Designing a nanobody against a Pythium oligandrum N-acetyltransferase domain

The target is an N-acetyltransferase domain-containing protein from Pythium oligandrum, possibly a single domain of it.

Target sequence: MNAQYESDTLPSMSEFVLRVATPADAEALSALATRTCHDTYGHLPAEDLQMVLTTAFTVDNMRKEIENPLIYTVLLFSKDDETTPCGYGMVHDHRIRIGDNDSAENYIELKRLYLDKSFHGQGAAGILMIHLMDYLREKQRKVVWLGVWENNFRAQKFYQKYGFEETGEYAIPIGTTEDRALLYTLK

Starting nanobody: QVQLVESGGGLVQAGGSLRLSCAASRRTFGILAMAWFRQAPGKEREFVAKIVIGYNITTYGDSVKGRFTISRDKGKNTVYLQMDSLKPEDTAVYYCAAEVETLGVTTSEDDYYWGQGTQVTVSS

The site centers on a target loop, R95 to D100, where arginines alternate with isoleucines. Nearby are helical residues such as A56 and S103, and strands bearing Y107, V143, W145, Y170 and L183. Numbering is sequential along each chain, without an antibody scheme, and every change is made in the binder. All structures and outcomes here come from computer prediction, and none is measured. The starting nanobody is the first lead.

Trial 1. G104E adds an acid to CDR3, where glycine grazes target A56, E65 and R112. Predicted affinity is essentially unchanged, so the lead stays. The glutamate rests against target T55 and binder V105 gains a hydrogen bond to target N61, but binder E101 loses its salt bridge to target R95. Gains and losses may cancel.

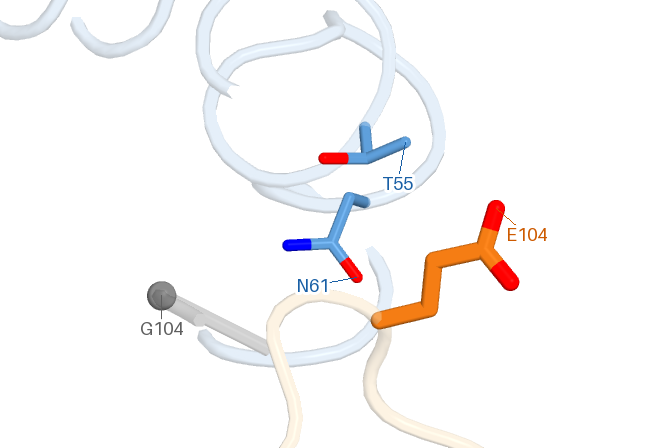
G104E near target T55 and N61, with the old binder laid onto the new pose; in close-ups, old side chains are gray, new ones orange and target residues blue. Only one of the repeated predictions is pictured each time, with dashes for its possible hydrogen bonds; a bond that most other predictions lack is treated as absent in the text.

Trial 2. E99D, V105A and D110E alter CDR3 together. E99 lies against target I96 and I98 and hydrogen-bonds to the backbone from I96 to I98; V105 contacts target A56, and D110 brushes target R97. The variant ranks lower and is dropped. Its placement is uncertain, and no single change can be blamed.

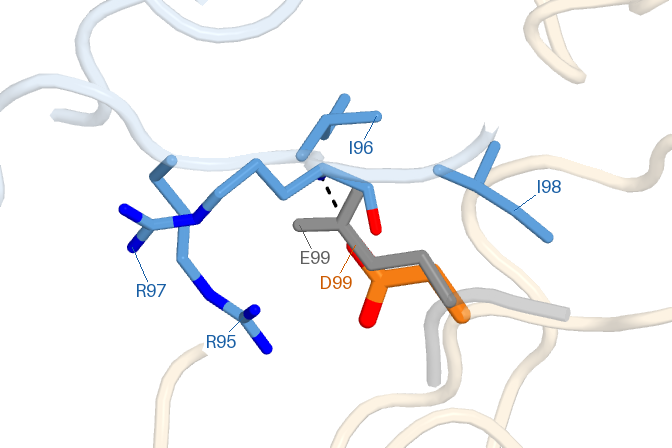
E99D beside target R95, I96, R97 and I98.

Trial 3. R27Y replaces a CDR1 arginine that just reaches target G175. The change is predicted to be tolerated, without displacing the current lead. The ring meets target P173, a natural partner for an aromatic, but binder L103 loses target I174 and binder K50 its bond to target S103, perhaps offsetting the gain.

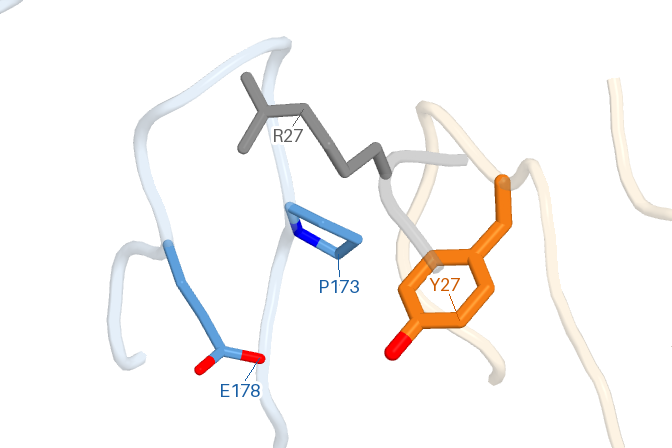
R27Y with target P173 and E178, the old binder laid onto the new pose.

Trial 4. E99D alone shortens the acid that bonds to the target's I96 to I98 backbone. Predicted affinity falls, and no reliable binding arrangement emerges. Since the charge is preserved, reach probably matters: aspartate is one methylene shorter. This change could by itself account for trial 2.

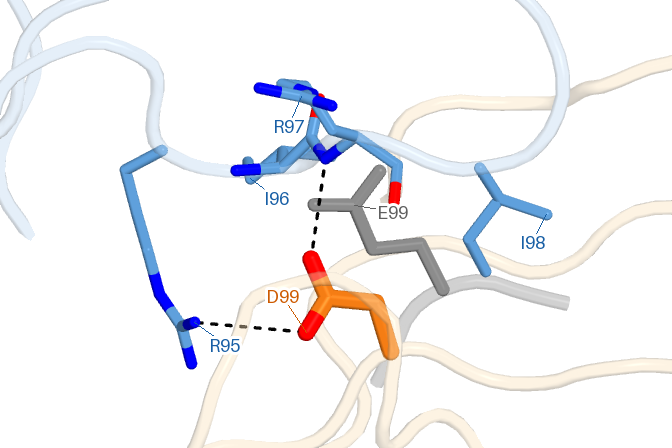
E99D with target residues R95 to I98.

Trial 5. L32M and A33M in CDR1 accompany V100A in CDR3. L32 sits against target W145 and Y170, while A33 skims target I96 and I98, and V100 skims target R95. The combination is predicted to be severely damaging and cannot be placed with confidence. Crowding by methionine at 33 is one untested explanation.

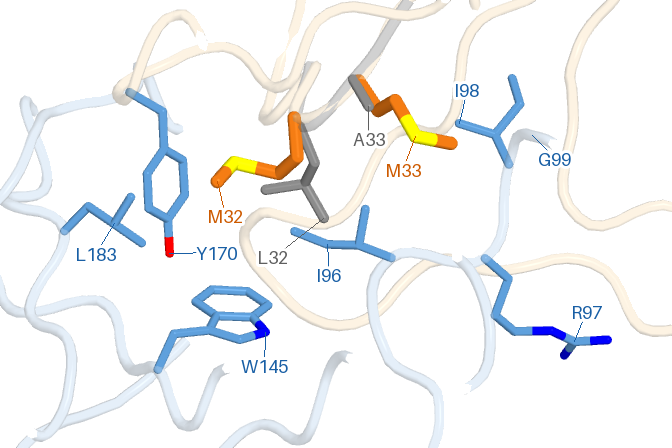
L32M and A33M, laid onto the earlier pose, near target I96, I98, W145 and Y170.

Trial 6. E99W puts a large aromatic in place of the glutamate bonded to the target loop's backbone. This is expected to be a weaker binder, and its position is unresolved. With both aspartate and tryptophan ranking lower, the loop appears to need a hydrogen-bond acceptor of glutamate's length.

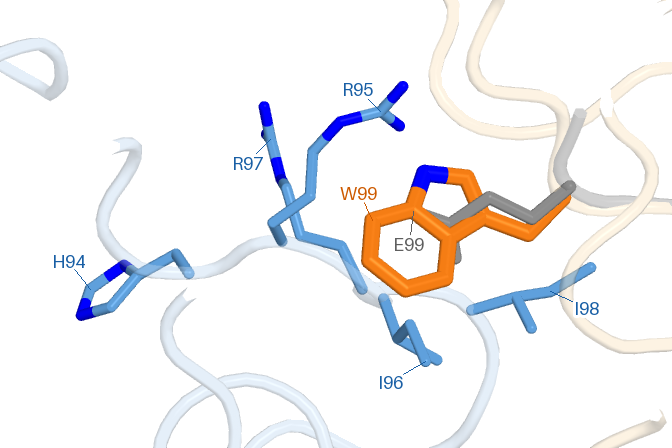
E99W, laid onto the earlier pose, beside target H94 to I98.

Trial 7. E109D shortens a CDR3 residue whose backbone hydrogen-bonds to target R97. The ranking holds level and the lead is retained. The aspartate has no lasting target contact, while binder R27 gains a salt bridge to target E178. The original bond may be dispensable or compensated.

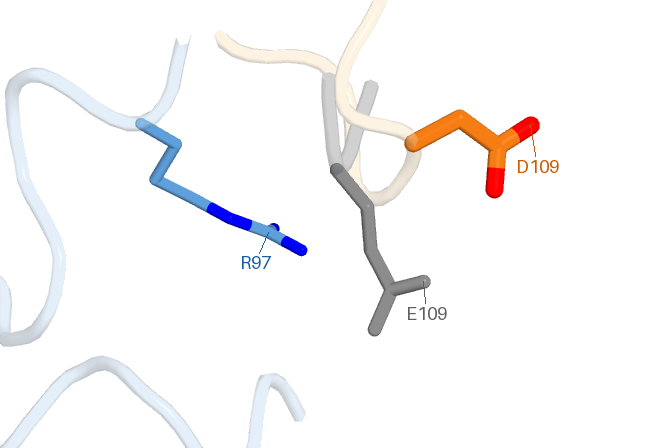
E109D near target R97.

Trial 8. K50Y replaces a CDR2 lysine that lies along target I98 and hydrogen-bonds to its backbone and to target S103. Predicted affinity falls steeply, leaving no dependable model of the complex. A rigid ring probably cannot reproduce the fit of a flexible chain tipped with an amine.

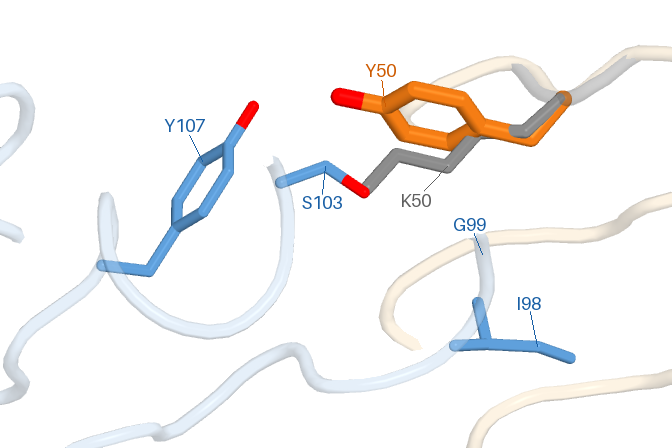
K50Y, laid onto the earlier pose, among target I98, G99, S103 and Y107.

Trial 9. T59H changes a CDR2 threonine with no consistent target contact. The variant ranks higher and becomes the current lead. Histidine nestles against target S103 and Y107 and hydrogen-bonds to the latter, while binder K50 gains a bond to the target's I96 backbone. A polar ring seems to bridge a gap that threonine leaves open.

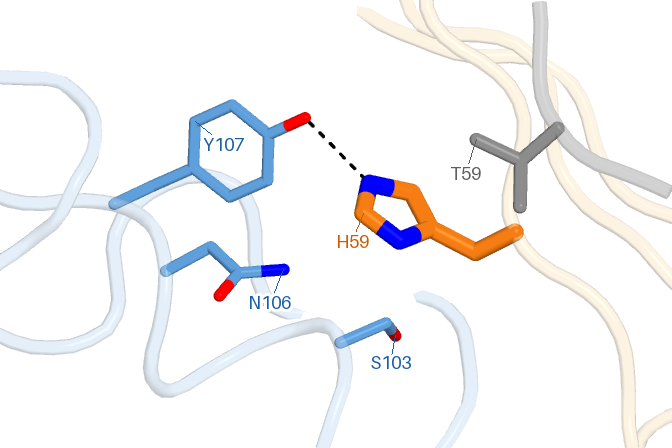
T59H with target S103, N106 and Y107.

Trial 10. G54L and H59W in CDR2 join T106N in CDR3. G54 lightly contacts target T167, G168 and L183; H59 meets target S103 and bonds to Y107; T106 grazes target E65, N68 and I71. The design ranks far lower, with no trustworthy placement. Tryptophan may be too bulky for histidine's spot, but this trial cannot separate the changes.

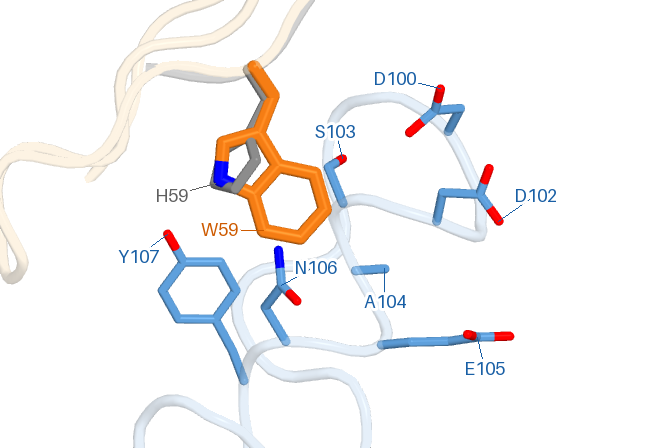
H59W, laid onto the earlier pose, near target D100, S103, N106 and Y107.

Trial 11. Y112T removes a CDR3 ring that leans on target I98 and hydrogen-bonds to its backbone. Predicted affinity stays about level, and the lead keeps its tyrosine. Threonine still contacts target I98 without the bond, suggesting that modest nonpolar contact suffices here.

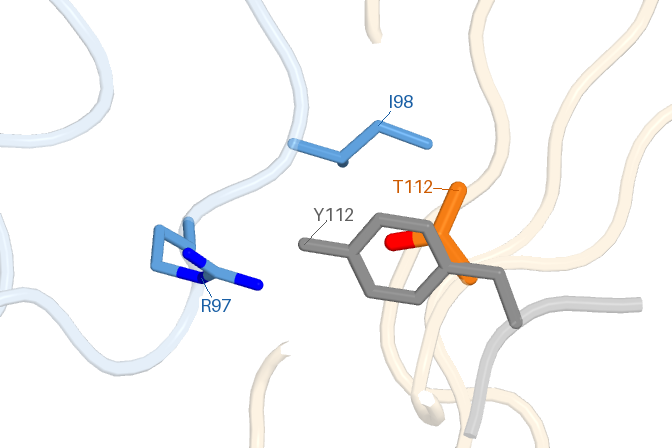
Y112T beside target R97 and I98.

Trial 12. G30Y adds a side chain in CDR1, where glycine makes a backbone-to-backbone hydrogen bond with target A171. A much weaker binder is expected, and its orientation is uncertain. Such close backbone pairing may leave no room for a ring, or may require a conformation that favors glycine.

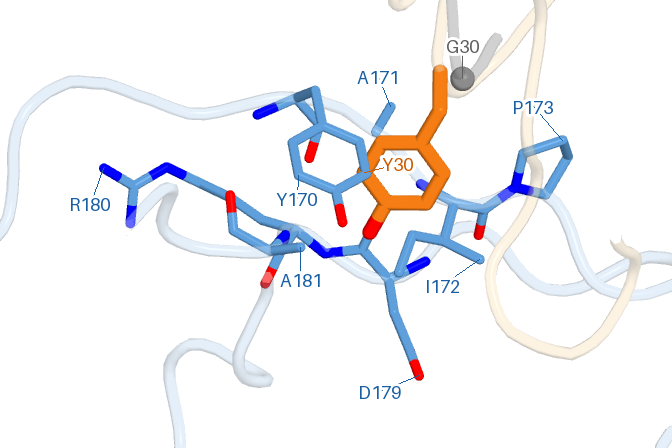
G30Y, laid onto the earlier pose, near target Y170 to P173 and D179 to A181.

Trial 13. I31Y and L32I in CDR1 come with A98P in CDR3. I31 brushes target Y170, L32 contacts target W145 and Y170, and A98 just reaches target I98. Predicted affinity falls sharply, and no convincing complex forms. Proline could distort the backbone next to binder E99, though either CDR1 change might also be responsible.

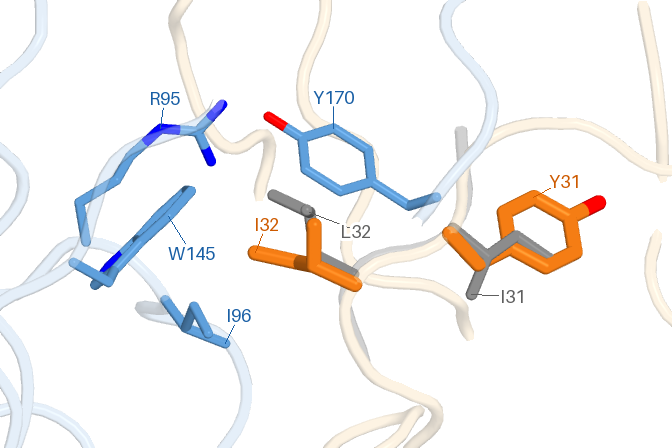
L32I and I31Y, laid onto the earlier pose, near target R95, I96, W145 and Y170.

Trial 14. G54L is now made alone, at the glycine that skims target T167, G168 and L183. It is predicted to be highly advantageous and gives the new lead. Leucine settles against target W145, Y170 and L183, probably burying hydrophobic surface that glycine leaves uncovered. The setback in trial 10 therefore likely involves H59W, T106N or both.

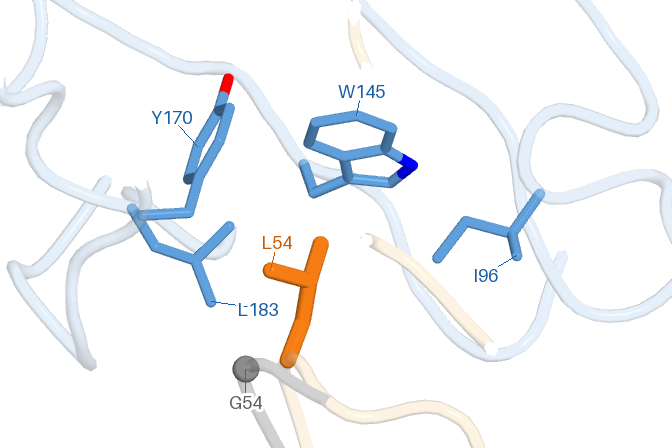
G54L with target I96, W145, Y170 and L183.

Trial 15. T28I and F29L in CDR1 accompany Y55F in CDR2. T28 has no regular partner, F29 grazes target A171, P173 and E178, and Y55 contacts target V143, L183 and T185, hydrogen-bonding to the last. Predicted affinity rises, and all three changes carry forward. I28 remains unengaged, L29 rests on target P173 and E178, and F55 trades the hydrogen bond for added contact with target Y107 and W145. Better nonpolar packing is plausible, but credit cannot be divided.

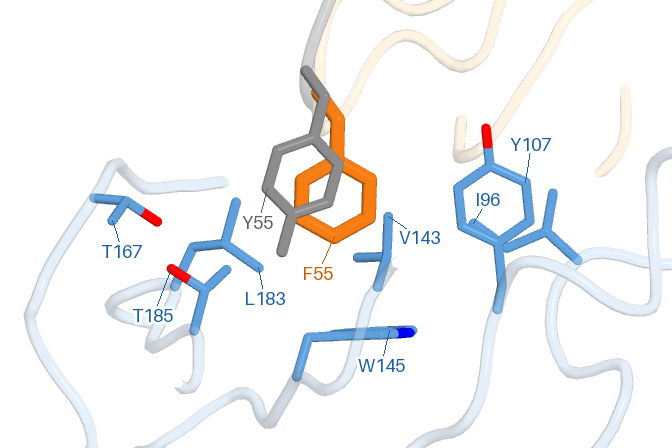
Y55F with target I96, Y107, V143, W145, T167, L183 and T185.

Trial 16. I57T in CDR2 joins A97I and Y112Q in CDR3. I57 brushes target Y107 and V143, A97 brushes target I98, and Y112 contacts I98 and bonds to its backbone. The variant ranks far lower and is discarded. T57 hydrogen-bonds to target Y107 and I97 presses on target I98, but Q112 makes only glancing contact. Binder F37 loses target I98, and binder H59 its packing with target Y107. New salt bridges from binder D111 to target R95 and R97 apparently cannot repay the disturbed packing.

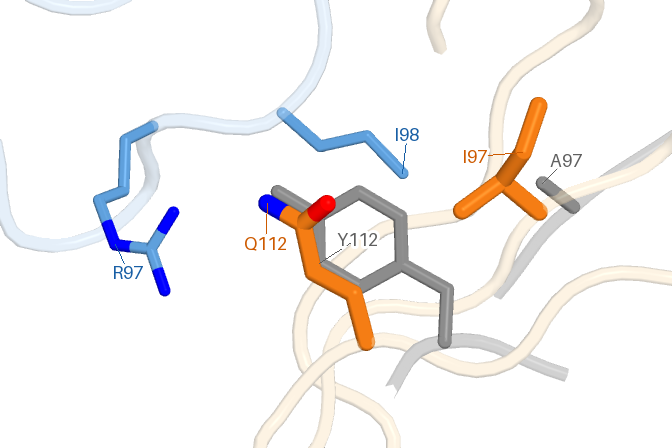
Y112Q and A97I beside target R97 and I98.

Trial 17. V52I in CDR2 comes with L103A and S108Q in CDR3. V52 contacts target I96 and Y107, L103 contacts target I174, and S108 skims target R97. The set is predicted to be very damaging and is not kept. I52 retains valine's partners, A103 only grazes target A56 and P173, and Q108 has no stable contact. Binder K50 and T107 lose hydrogen bonds to target I96 and R97, respectively. These losses and the missing leucine contact may contribute, but no change is isolated.

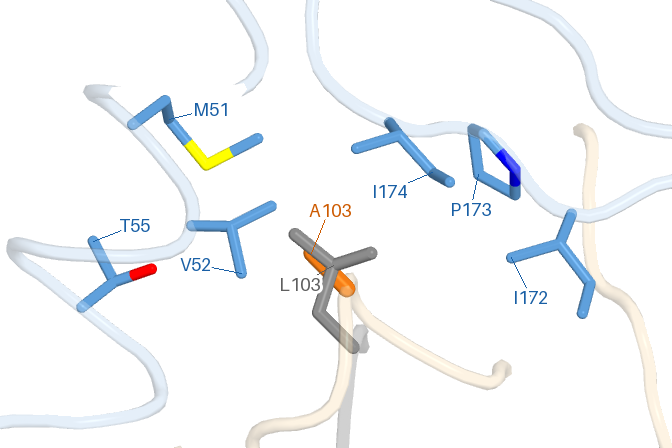
L103A with target M51, V52, T55, I172, P173 and I174.

The best design comes from trial 15 and carries T28I, F29L, G54L, Y55F and T59H. It ranks far higher than the start, with a confidently predicted interface.

Final nanobody: QVQLVESGGGLVQAGGSLRLSCAASRRILGILAMAWFRQAPGKEREFVAKIVILFNITHYGDSVKGRFTISRDKGKNTVYLQMDSLKPEDTAVYYCAAEVETLGVTTSEDDYYWGQGTQVTVSS

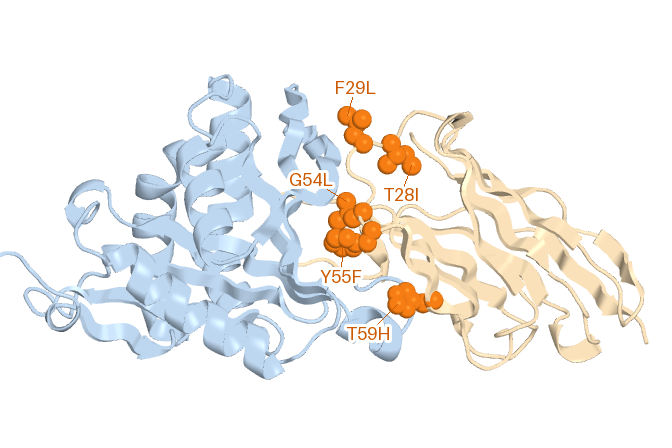
The final complex, with the target pale blue, the binder pale orange and side chains that differ from the start as orange spheres.

The predictions favor a binder that grips the target loop around I98. Binder K50 and E99 supply long polar side chains that bond to its backbone, while binder A35, F37, F47 and Y112 pack around the loop. They also favor covering the target's hydrophobic strands, with leucine at binder 54 against W145, Y170 and L183 and, less certainly, phenylalanine at binder 55. Histidine at binder 59 suits target S103 and Y107.

The predictions argue against shortening binder E99 or placing the tested aromatics at binder 30, 50 or 99. Changes at binder 32, 33 and 103 warrant caution, although they are tested only in combinations. Binder 27, 104, 109 and 112 each accept a substitution without predicted gain, and extra salt bridges do not guarantee a better rank.